Researcher: A tryptophan sits on a helix at this site on our target, a 4Fe-4S domain-containing protein from Chloroflexota. The binder is a nanobody, numbered sequentially along its chain.

Target: MSDNDLLCHGFTITHVLDCLADPTKNRVIAEFSNDISPVFPYLNAILPNLMYNPGANTVTIKREWRILTFYPHVAVMAKVDGAEDAAVQLEWFQDLCNDTWQQREEISPCHEKRKLLGPLDVYRLLPKLNCKACGEATCMAFAFGLLLGSHHLSECARLQENAFVEGGRRLAELLG

Starting nanobody: EVQLVESGGGLVQAGGSLRLSCVASGISSRLFNMAWYRQPPGNERDWVATILILKTEYADSVKGRFTVSRDNAKNTLYLQMNSLEPEDTATYYCWDKYREIWGQGTLVTVSS

Modeller: Every structure and outcome here is a computed prediction, untested by experiment. Each round edits the parent sequence, the best nanobody so far.

Researcher: We begin with F to W at position 32 in CDR1 and L to F at position 54 in CDR2. F32 rests on target I46 and I107, L54 on target M1. Would this make a poorer binder?

Modeller: Yes, a far poorer one is predicted, with no reliable pose. The larger rings may crowd the interface, but their effects can't be separated.

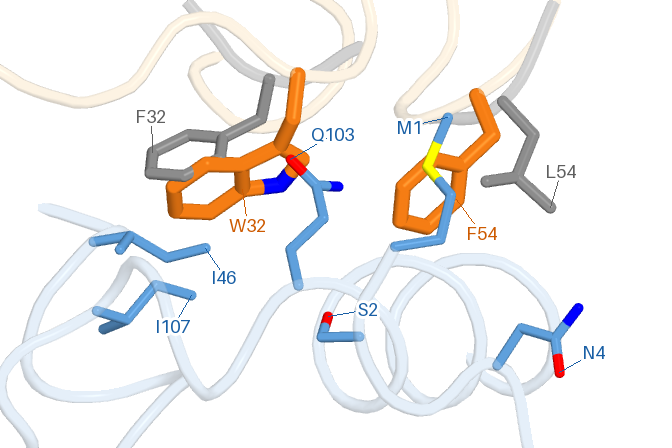
W32 and F54 overlaid on the parent's pose near target M1, I46 and I107, with old side chains gray, new ones orange and target residues blue. These views use one predicted model apiece and draw its polar contacts as dashes; the text goes by what most predictions agree on, which may be fewer bonds.

Researcher: Take G to A at position 26, which lacks steady contact, and Y to G at position 98 in CDR3. Y98 lies against target W92, D95, L96 and D99, hydrogen-bonding to D99 and the backbone of D95 and L96. Upgrade or downgrade?

Modeller: A steep predicted downgrade, without a convincing pose. Glycine offers neither ring nor hydroxyl, a plausible cause, though A26 could contribute.

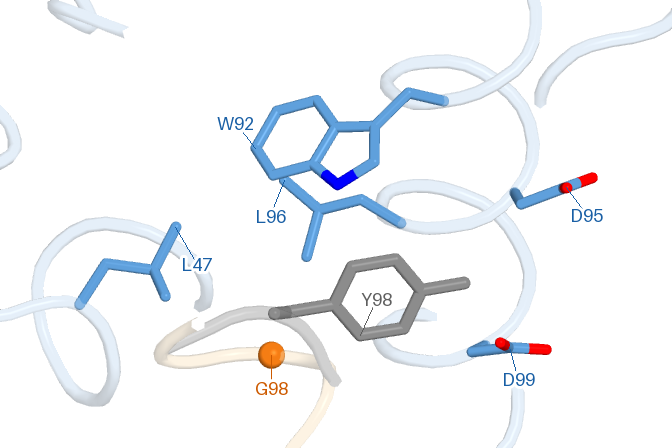
Y to G at position 98, overlaid on the parent's pose beside target W92 and D99.

Researcher: What is your verdict on F to S at position 32 alone, replacing the ring against target I46 and I107?

Modeller: A major hindrance to predicted binding, leaving the placement uncertain. Serine is probably too small and polar to cover those isoleucines.

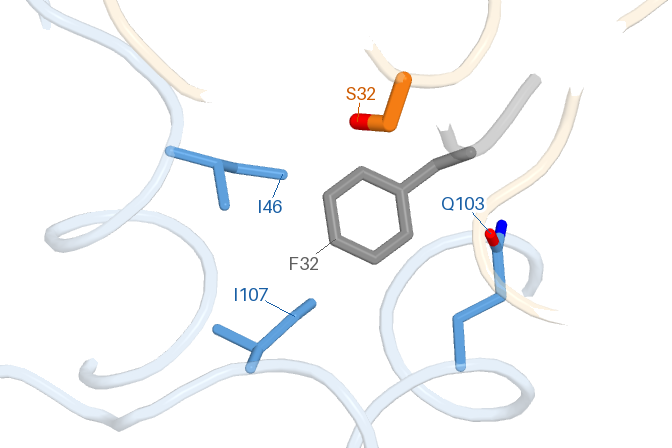
F to S at position 32, near target I46 and I107.

Researcher: Is binding reinforced by N to D at position 33 with Y to F at position 98? N33 grazes target D99 and Q103, while Y98 hydrogen-bonds to that helix.

Modeller: No, it is expected to be badly undermined, and no clear pose emerges. Phenylalanine lacks the hydroxyl, and aspartate may repel target D99; either could matter.

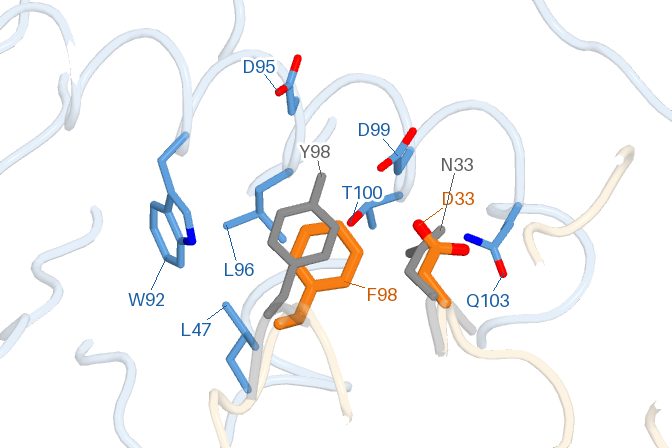
D33 and F98 overlaid on the parent's pose near target L96, D99 and Q103.

Researcher: Sort F to Q at position 32 with I to Q at position 53: stronger, weaker or unchanged? F32 covers the target isoleucines, and I53 meets target Q103.

Modeller: Much weaker, by prediction, with no dependable pose. Two polar replacements may cost hydrophobic packing. The parent sequence is still our starting one.

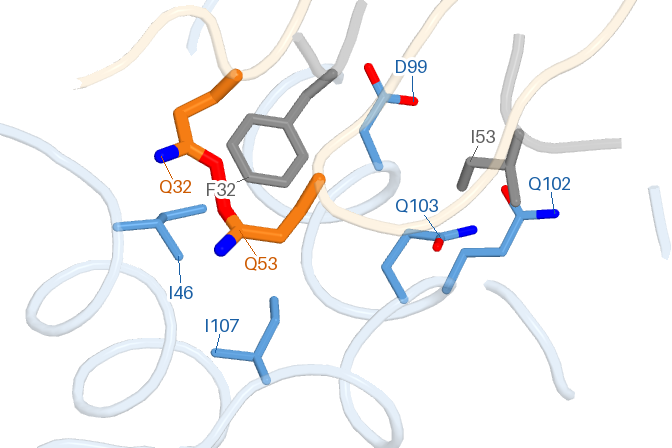
Glutamines introduced at positions 32 and 53, near target I46, Q103 and I107.

Researcher: Suppose we have L to R at position 52 and K to Y at position 97. L52 has no steady partner; K97 skims target W92 and D95. A poorer binder?

Modeller: No, a better one is predicted, and both edits carry forward. R52 forms a salt bridge with target D99, and Y97 leans on target W92; either may help. The pose also shifts: binder S28 gains target I46 and a hydrogen bond to A45's backbone, binder F32 reaches target T100, and binder R30 loses its bond to target E106's backbone.

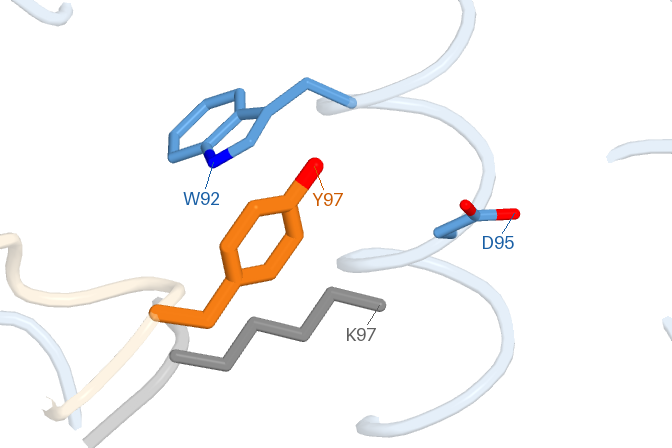
K to Y at position 97, beside target W92 and D95.

Researcher: Is F to L at position 32 with N to K at position 33 an upgrade or a downgrade? F32 now touches target I46, T100 and Q103; N33 brushes target D99.

Modeller: A predicted upgrade, so both stay. L32 contacts target T100 and Q103, while K33 hardly reaches target D99. These contacts don't explain the gain.

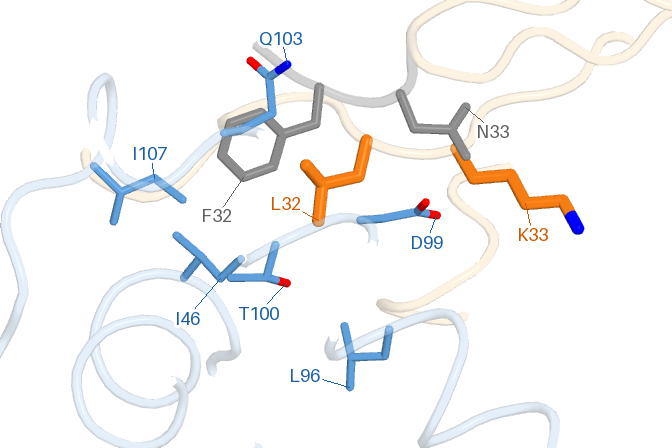
The new L32 and K33, near target D99, T100 and Q103.

Researcher: Your verdict on Y to R at position 98 alone, replacing the tyrosine along target W92, D95, L96 and D99?

Modeller: A severe predicted hindrance, with no trustworthy pose. Even beside acidic residues, positive charge apparently can't replace the ring and hydroxyl.

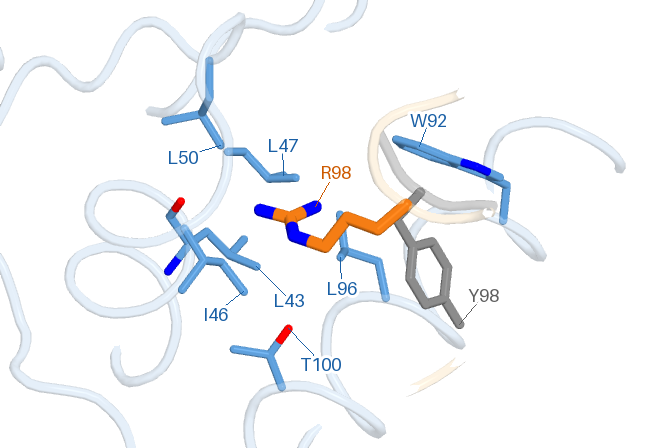
Y to R at position 98, overlaid on the parent's pose near target L47, W92 and L96.

Researcher: Would S to R at position 28 with Y to M at position 98 reinforce binding? S28 contacts target A45 and I46; Y98 lies along the target's W92 helix.

Modeller: No, modelled binding is heavily undermined and the pose is unresolved. Methionine can't reproduce tyrosine's hydrogen bonds, and arginine may be too bulky at 28.

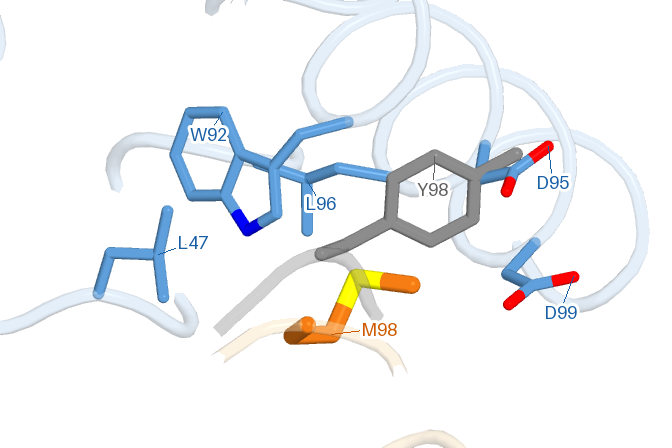
Y to M at position 98, beside target W92, L96 and D99.

Researcher: How would you sort I to F at position 27 in CDR1, where isoleucine touches target G176?

Modeller: A stronger predicted binder, and the new parent sequence. F27 settles against target A45, I46, L47, P48 and R114, although binder S28 stops packing against target I46. The broad ring probably covers this largely nonpolar junction of helix and loop better.

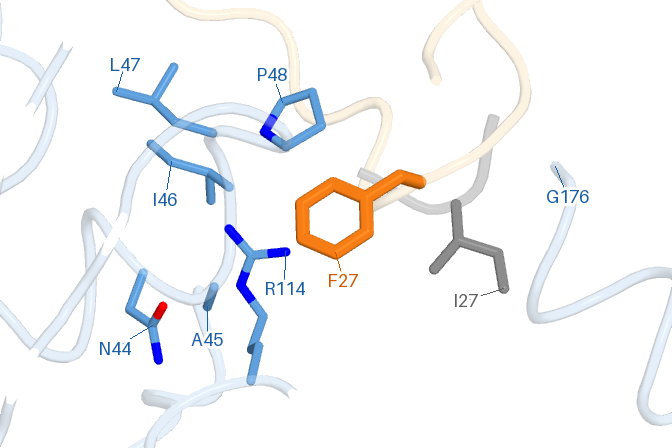
I to F at position 27, near target A45, I46, P48 and R114.

Researcher: Suppose E to L at position 100 replaces the glutamate salt-bridged to target R63. Would the binder be poorer?

Modeller: Yes, predicted poorer, so E100 stays. L100 only grazes target R63 and W92. Binder Y97 gains a backbone hydrogen bond to target W92, while binder L32 loses target I46. The missing charge pair is the likeliest cost.

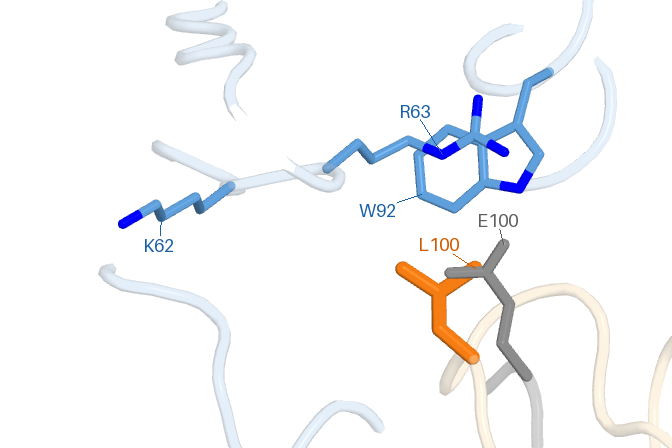
E to L at position 100, near target R63 and W92.

Researcher: Upgrade or downgrade for F to Y at position 27 with Y to A at position 98? F27 covers the patch around target P48, and Y98 the target's W92 helix.

Modeller: A large predicted downgrade, with no credible placement. Losing Y98 could account for it, so tyrosine at 27 can't be judged separately.

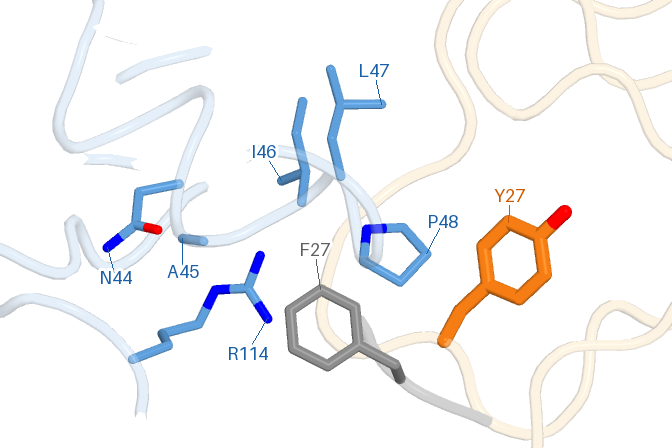
F to Y at position 27, overlaid on the parent's pose near target I46, P48 and R114.

Researcher: Your verdict on L to S at position 32 with R to M at position 99? L32 meets target I46 and Q103; R99 touches target P48 and hydrogen-bonds to target I46's backbone.

Modeller: A big hindrance in the prediction, and the pose is uncertain. Serine probably sacrifices packing again, and methionine lacks arginine's hydrogen-bond donors.

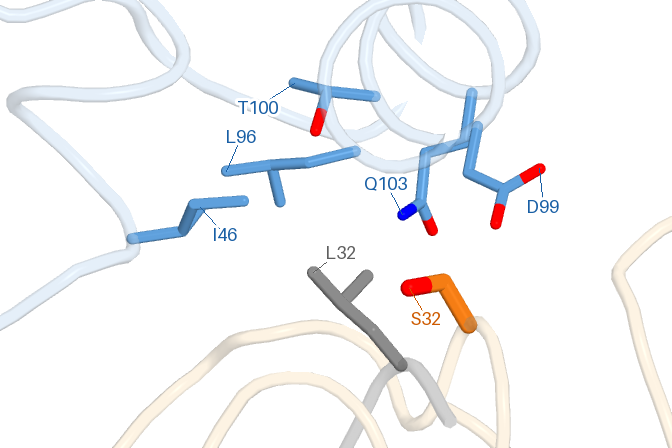
L to S at position 32, near target I46, T100 and Q103.

Researcher: Is binding reinforced by I to L at position 53, which now rests against target D99, Q102 and Q103?

Modeller: No, it is expected to stay about the same. L53 retains target Q102 and Q103, suggesting either isomer fits. The parent sequence keeps I53.

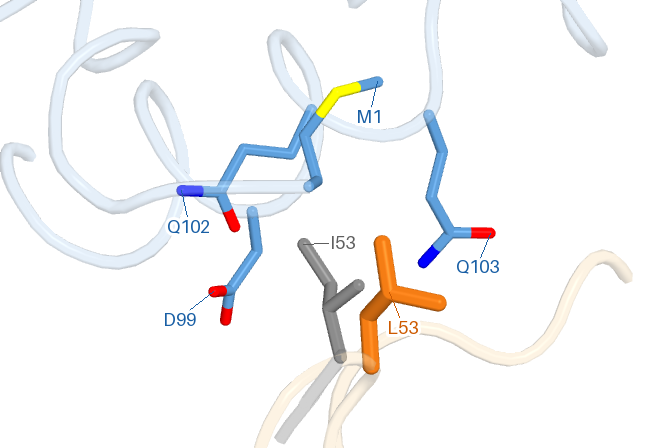
I to L at position 53, beside target D99, Q102 and Q103.

Researcher: Sort R to V at position 30 with R to G at position 52. R30 now hydrogen-bonds to target Q103 and pairs with target E106; R52 salt-bridges target D95 and D99.

Modeller: A stronger binder, as computed, and both edits are kept. V30 sits against target I107, while G52 has no steady contact. Binder L32 regains target T100, and binder S28 trades its hydrogen bond to target A45 for packing against I46. Nonpolar contact may outweigh salt bridges that compete with water, but neither edit is isolated.

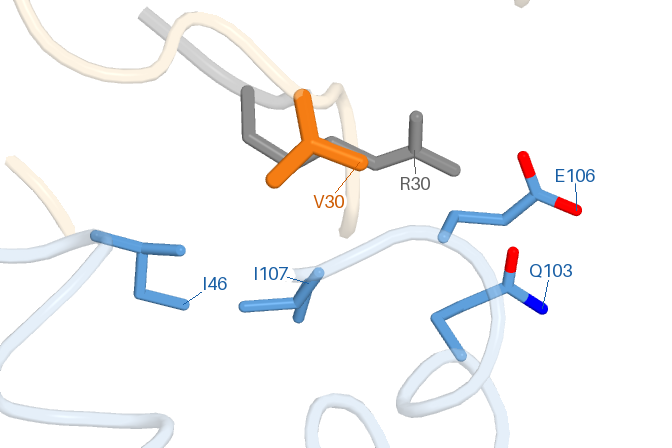
R to V at position 30, near target Q103, E106 and I107.

Researcher: Which design is best overall?

Modeller: That one, predicted to bind far better than the start, with a confidently modelled interface. It carries the new F27, V30, L32, K33, G52 and Y97.

Final nanobody: EVQLVESGGGLVQAGGSLRLSCVASGFSSVLLKMAWYRQPPGNERDWVATIGILKTEYADSVKGRFTVSRDNAKNTLYLQMNSLEPEDTATYYCWDYYREIWGQGTLVTVSS

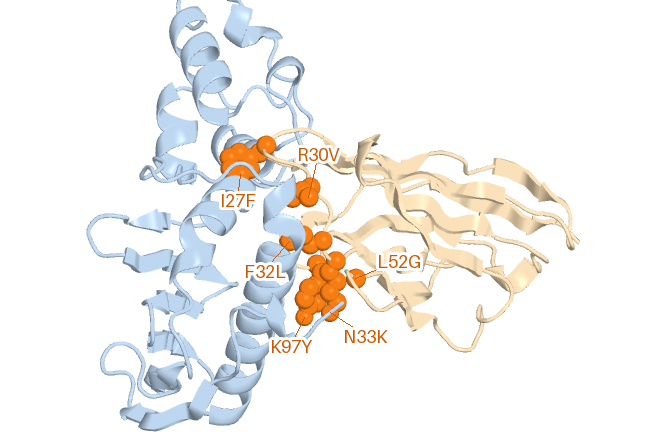
The final complex, target pale blue and binder pale orange, with side chains that differ from the start as orange spheres.

Researcher: What does this target want from a binder?

Modeller: The predictions favor tyrosine at binder position 98, packing and hydrogen-bonding along the target helix from W92 to D99. They also favor phenylalanine at 27 against target A45 through P48, leucine or phenylalanine at 32, and glutamate at 100 facing target R63. Position 53 accepts isoleucine or leucine. Binder Y97 on target W92, V30 on target I107 and R99 on target I46's backbone look useful, though only paired edits support them.

Avoid replacing binder Y98, putting a small polar residue at 32, or swapping the acid at 100 for leucine. Judge salt bridges individually: the predictions favor keeping the one to target R63, yet the best design does without those from binder positions 30 and 52.